Researcher: The target is the bacterial endolytic transglycosylase MltG: MMLAQYQFETLSLDYSFADGKGLSHYDILKIASLIEKEAYIADERALISAVIHNRLDIDMALGIDAALCYFLDKWENDLTLTDLETDTEYNTRLYAGLPPTPICNTGLASIEAALHPADVEYLYFVVNDSEKHTHAFANTLEEHERNISETK

The starting minibinder is: QPSPVDRAARELSYGGIFSAAGLAALREFYETADLSPADRAELESLIAEIAAAIAARKGGRPVSRDNREIRERLRRLFRRIRERR

This is the structural model for those sequences.
Amino acid sequence: MMLAQYQFETLSLDYSFADGKGLSHYDILKIASLIEKEAYIADERALISAVIHNRLDIDMALGIDAALCYFLDKWENDLTLTDLETDTEYNTRLYAGLPPTPICNTGLASIEAALHPADVEYLYFVVNDSEKHTHAFANTLEEHERNISETK
Amino acid sequence: QPSPVDRAARELSYGGIFSAAGLAALREFYETADLSPADRAELESLIAEIAAAIAARKGGRPVSRDNREIRERLRRLFRRIRERR
């Protein structure tokens, strides 16, 4: 489906970062849709964008279950262990790279964050406050696992 | 202190099996682990099959049932290695 409204609104955006990485306009929409689903607060959009871009740079799976939820037409709380093993390109636990399509409609703020990630080296994030829906970020697996244990 | 197989499984769970990050974790495991000849041969075959699956995917080929079987074989191999220790 053509999103003519988004095409009009994106005419003035700066795609130079995406161009330098070989990311198409459609790739940016895919990234923005992942940000839209993962970021609850505005301050975290650029941080989550950085994790996505950093993982893509090293061909690491994105680990964003929202894409699998889109494919299965399920809410994240309804995913089963069997669901998590579904063999699809939308399963970003199994396959590196972006899902085949955007997974939701995206707002301009998420598109801007996809174009302007924070300048950080983070590769991991985990919910650290379920009431505020904020995240702790990490560069290494060891740090990430500590963050997981501290959110209890 | 995680065992080599537990470290590899951890890295795969975050990096994904069908990714350059996942292949790197498996290759390091292949080089550093103390494996029986049978387990070493199976791991070598799996690494080659995963590399081929990544290459096929970059060529536009969709996910196939062979990838599910590759994942099941890898899981069984890791379980077998864990039980031996």

Modeller: All structures here, and all verdicts on whether a change helps, harms or preserves binding, are computed rather than measured.

Researcher: What do the binder substitutions P62T and S64K do in the first step?

Modeller: They leave the design about as likely to bind, by the model. In this binder loop, Pro62 has no lasting target contact, while Thr62 hydrogen-bonds to the target's Glu89. Ser64 only grazes the target's Asp87, and Lys64 rests against it. The added contacts bring no evident gain, so the start remains the running best.

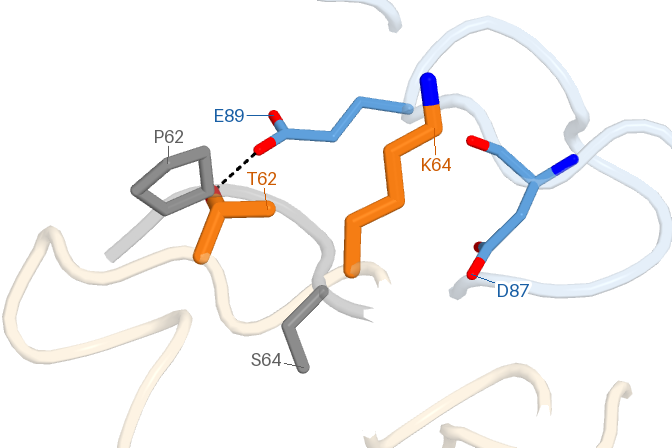
P62T and S64K beside target Asp87 and Glu89, with old side chains gray, new ones orange and target residues blue. Throughout, dashed lines are the polar contacts of just the one model drawn; the text goes by what most predictions agree on, which may be fewer bonds.

Researcher: What about S19F with A20K?

Modeller: The model makes this variant far less likely to bind. Originally, binder loop residue Ser19 lies against the target's Ala96, while Ala20 in helix 2 touches the target's Asp59 and hydrogen-bonds to it through the backbone. The variant cannot be placed reliably. Larger side chains may crowd this close approach, but neither substitution can be blamed alone.

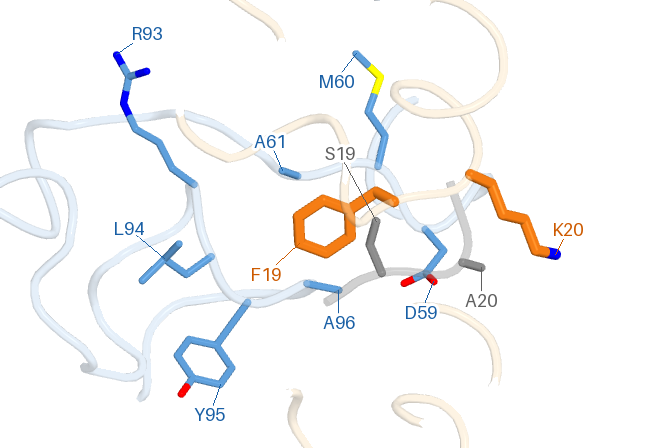
S19F and A20K with target residues including Asp59, Met60 and Ala96.

Researcher: And R71Y, in the binder's helix 4?

Modeller: Binding becomes far less likely in the prediction. Arg71 forms a salt bridge with the target's Asp87, hydrogen-bonds to its Glu85 backbone and leans on its Leu94. With tyrosine, no dependable complex emerges. This acidic patch probably needs the reach and positive charge of arginine, which stays.

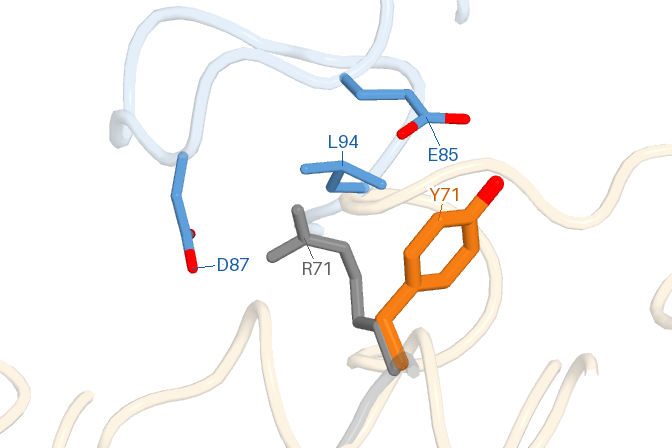
R71Y laid onto the earlier design's pose, beside target Glu85, Asp87 and Leu94.

Researcher: How does F18L with R71E fare?

Modeller: It is far less likely to bind, by the model, and its position on the target is uncertain. The binder's loop residue Phe18 normally sits against target Tyr95, with backbone hydrogen bonds to Leu94 and Ala96. Leucine removes the ring, while Glu71 would bring negative charge to the acidic patch that Arg71 engages. Either could contribute.

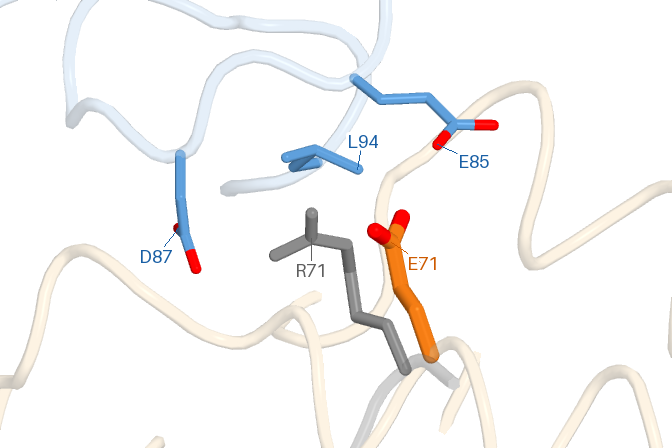
R71E overlaid on the earlier design's pose, with target Glu85, Asp87 and Leu94.

Researcher: What happens with Y14R and A21N?

Modeller: The modelled chance of binding falls sharply. Tyr14, in binder helix 1, nestles among the target's Tyr124, Leu141 and His144. Ala21, in helix 2, touches target Met60 and makes a backbone hydrogen bond with Asp59. The variant has no trustworthy placement. Arginine may suit the ring-lined site poorly, or asparagine may fit badly against methionine, but this step cannot separate them.

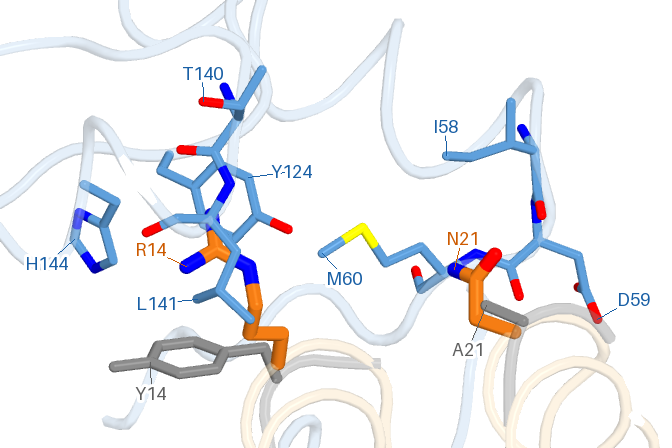
Y14R and A21N laid onto the earlier design's pose, near target Asp59, Met60, Tyr124, Leu141 and His144.

Researcher: What does F18M do?

Modeller: That design is less likely to bind, by the model. Met18 keeps phenylalanine's contact with target Tyr95 and its backbone bond to Leu94, but loses the one to Ala96. The binder's Ile17 also loses its backbone bond to Leu94, and Arg71 no longer lies snugly against target Asp87. The ring may hold the loop in position for backbone pairing.

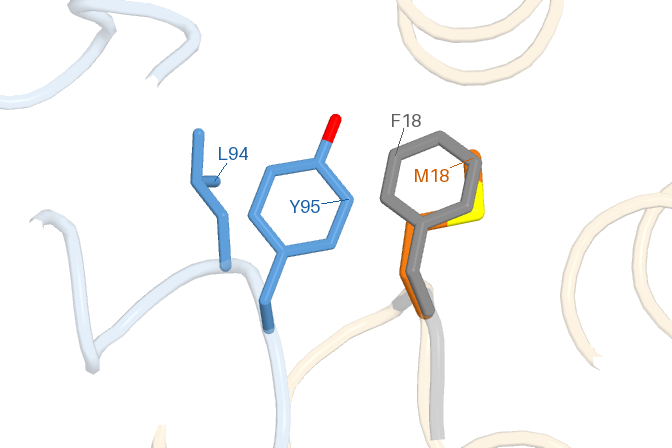
F18M beside target Leu94 and Tyr95.

Researcher: And V63T, in the loop before binder helix 4?

Modeller: The predicted likelihood of binding is essentially unchanged. Val63 rests on the target's Asp87 and Tyr95, whereas the similarly sized, more polar threonine only brushes its Glu89. Valine's contacts therefore seem to contribute little. The start is still the running best.

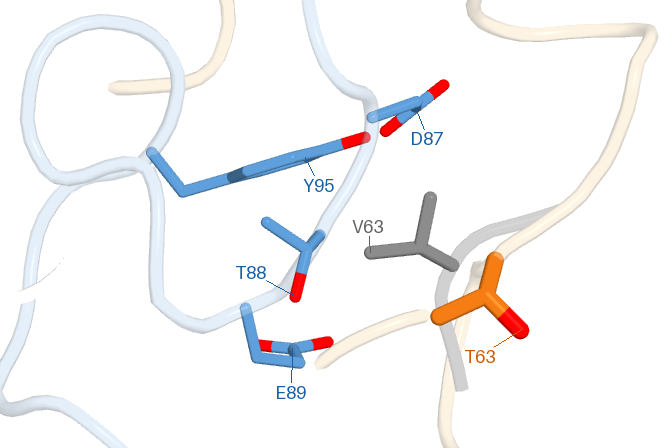
V63T with target Asp87, Thr88, Glu89 and Tyr95.

Researcher: How about N67I, in helix 4?

Modeller: By the model, it makes binding less likely. Asn67 hydrogen-bonds to the target's Tyr95, and isoleucine replaces that bond with nonpolar contact. Binder Phe18 and Arg71 gain contact with target Leu94 and Glu85, respectively. However, the backbone bonds from Ile17 to target Leu94 and from Phe18 to target Ala96 disappear, as does Arg71's close fit against Asp87. Asparagine's directional bond may help align the surrounding interface.

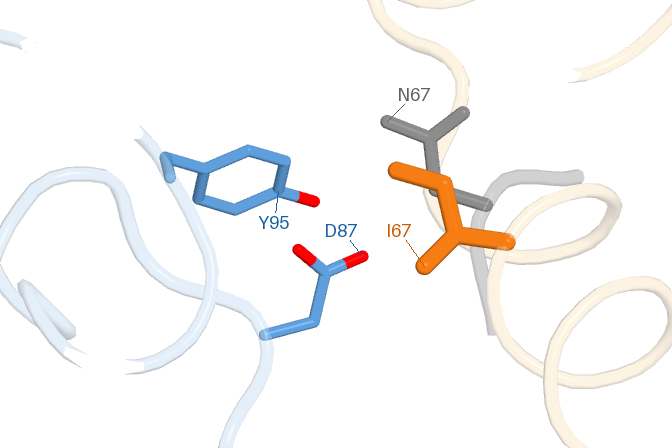
N67I beside target Asp87 and Tyr95.

Researcher: What comes of G15A, in helix 1?

Modeller: The design is more likely to bind, by the model, and becomes the running best. Glycine and alanine make the same backbone hydrogen bond with the target's Ala61, so the contacts do not explain the gain. Alanine generally favors helices more than glycine does and may steady this part of the binder.

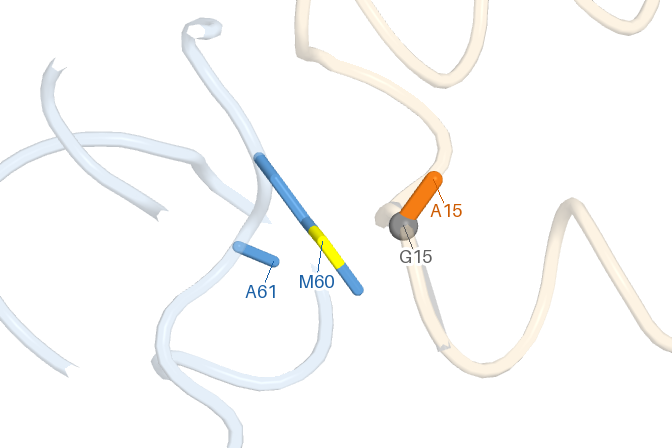
G15A near target Met60 and Ala61.

Researcher: With Ala15 in place, what does V63L do?

Modeller: It raises the predicted likelihood of binding and is carried forward. In this background Val63 meets the target's Asp87, Glu89 and Tyr95. Leucine keeps those contacts and also reaches Thr88, although binder Arg68 loses its backbone hydrogen bond to Asp87. The longer nonpolar side chain probably fills this space better than valine or threonine.

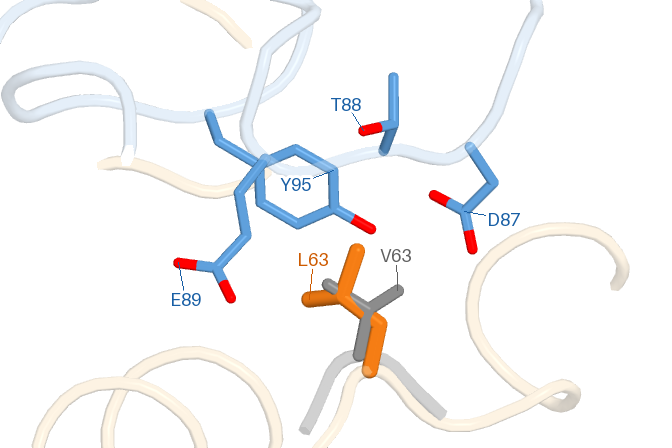
V63L among target Asp87, Thr88, Glu89 and Tyr95.

Researcher: And L63R at that same position?

Modeller: Arginine leaves the design less likely to bind in the model. Leucine's contacts with target Asp87, Thr88, Glu89 and Tyr95 vanish with nothing stable in their place, and binder Arg57 loses a salt bridge to Glu89. Despite the nearby acids, fit appears to matter more here than positive charge. Leu63 stays.

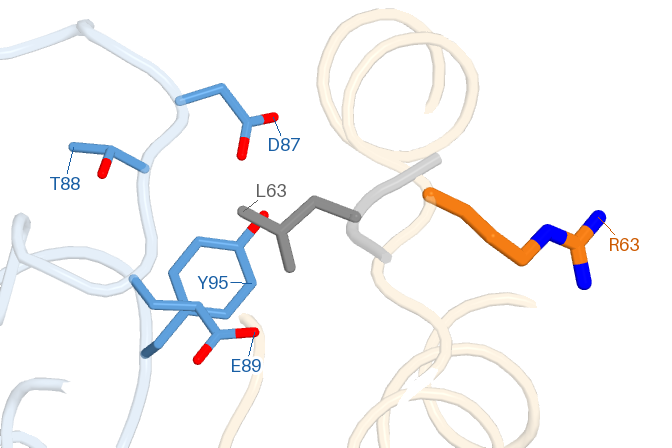
L63R with target Asp87, Thr88, Glu89 and Tyr95.

Researcher: What about Y14F together with R75A?

Modeller: The pair is predicted to make binding less likely and is dropped. Phe14 keeps tyrosine's contacts with target Tyr124, Leu141 and His144. In binder helix 4, Ala75 gives up arginine's salt bridge to target Glu85, while Arg71 gains close contact with Asp87. The lost bridge is a plausible cause, but the missing tyrosine hydroxyl could matter too.

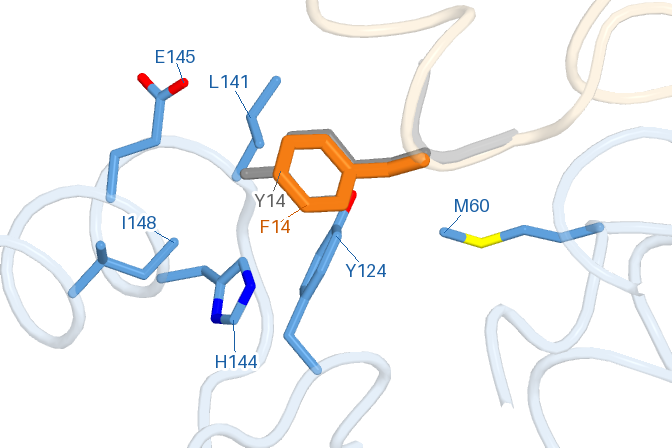
Y14F among target residues including Tyr124, Leu141 and His144.

Researcher: How does the step with A20L and R68P turn out?

Modeller: Binding is more likely, by the model, and both join the running best. Leu20 preserves alanine's backbone bonds and contact with target Asp59. In binder helix 4, Arg68 only skims target Asp87, whereas Pro68 settles against it. Proline often disrupts helices but can be tolerated near their start, and might stiffen this one there. Neither substitution is tested alone, so the credit cannot be assigned.

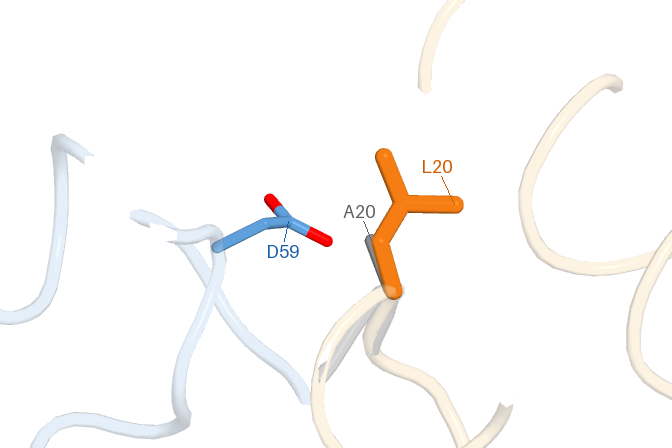
A20L beside target Asp59.

Researcher: What follows from F18V with R75D?

Modeller: This variant is far less likely to bind, and the model finds no convincing arrangement for it. Valine removes the ring that lies on target Tyr95, beside the backbone bonds to Leu94 and Ala96. Aspartate replaces the salt-bridge partner of target Glu85 with a like charge. Both could hurt, and neither is kept.

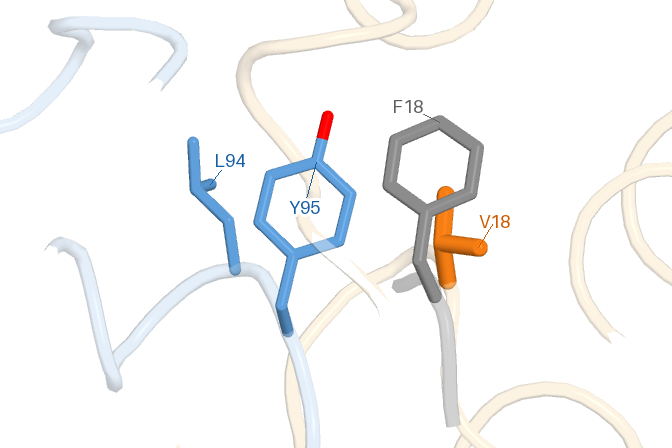
F18V laid onto the earlier design's pose, beside target Leu94 and Tyr95.

Researcher: And F18L by itself?

Modeller: It makes binding far less likely in the prediction. Leu18 still touches target Tyr95, but phenylalanine's backbone bonds to Leu94 and Ala96 are gone. Binder Ile17 also loses its bond to Leu94, Ser19 its contact with Ala96, and Arg71 its salt bridge to target Glu85. Taken with F18M, this suggests that the loop depends on the flat ring's shape as well as its nonpolar character.

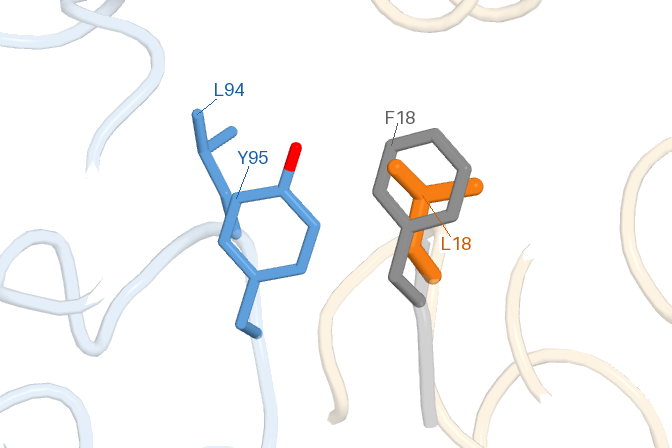
F18L next to target Leu94 and Tyr95.

Researcher: What does Y14E do?

Modeller: By the model, the design becomes far less likely to bind. Tyr14 fits against the target's Tyr124, Leu141 and His144, whereas the glutamate variant cannot be positioned with any certainty. A charged side chain probably cannot replace the broad ring, which also fits the variant containing Y14R.

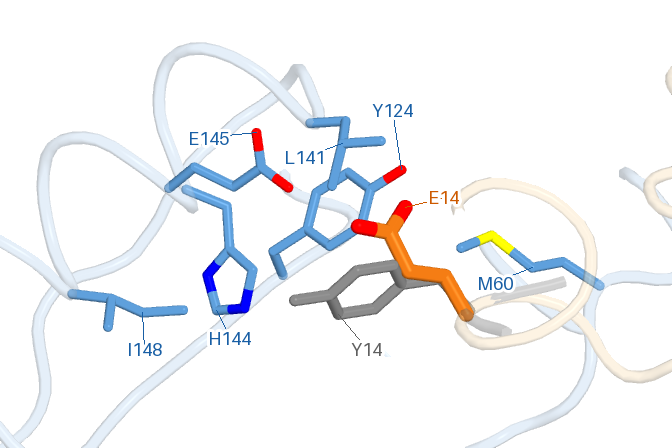
Y14E overlaid on the earlier design's pose, near target Tyr124, Leu141 and His144.

Researcher: Which design is best overall?

Modeller: The one carrying G15A, A20L, V63L and R68P. By the model, it is far more likely to bind than the start, and its interface is predicted with confidence.

Its sequence is: QPSPVDRAARELSYAGIFSLAGLAALREFYETADLSPADRAELESLIAEIAAAIAARKGGRPLSRDNPEIRERLRRLFRRIRERR

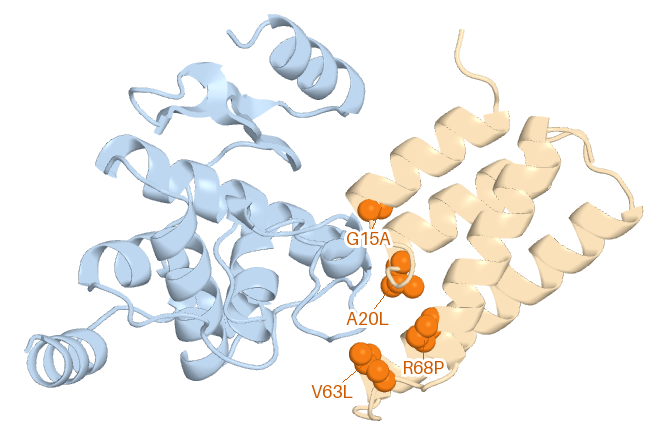
The whole final complex, with the target pale blue, the binder pale orange and side chains that differ from the start as orange spheres.

Researcher: What does this target want from a binder?

Modeller: The predictions favor backbone pairing, from binder Ile17 and Phe18 to the target's Leu94 to Ala96 stretch, and from binder positions 15, 20 and 21 to its Asp59 to Ala61 stretch. They prefer phenylalanine at 18 and alanine over glycine at 15. Nearby, binder Tyr14 supplies a ring for target Tyr124, Leu141 and His144.

Around the target's Tyr95, they favor nonpolar leucine at binder position 63 and hydrogen-bonding asparagine at 67. Arginines at 71 and 75 complement the acidic patch of target Glu85 and Asp87, although position 75 is never varied alone. Binder Leu20 and Pro68 are supported only as a pair.

The predictions argue against nonaromatic replacements at 18, charge at 14, arginine at 63, isoleucine at 67, combining S19F with A20K, and removing the positive charges that face the acidic patch.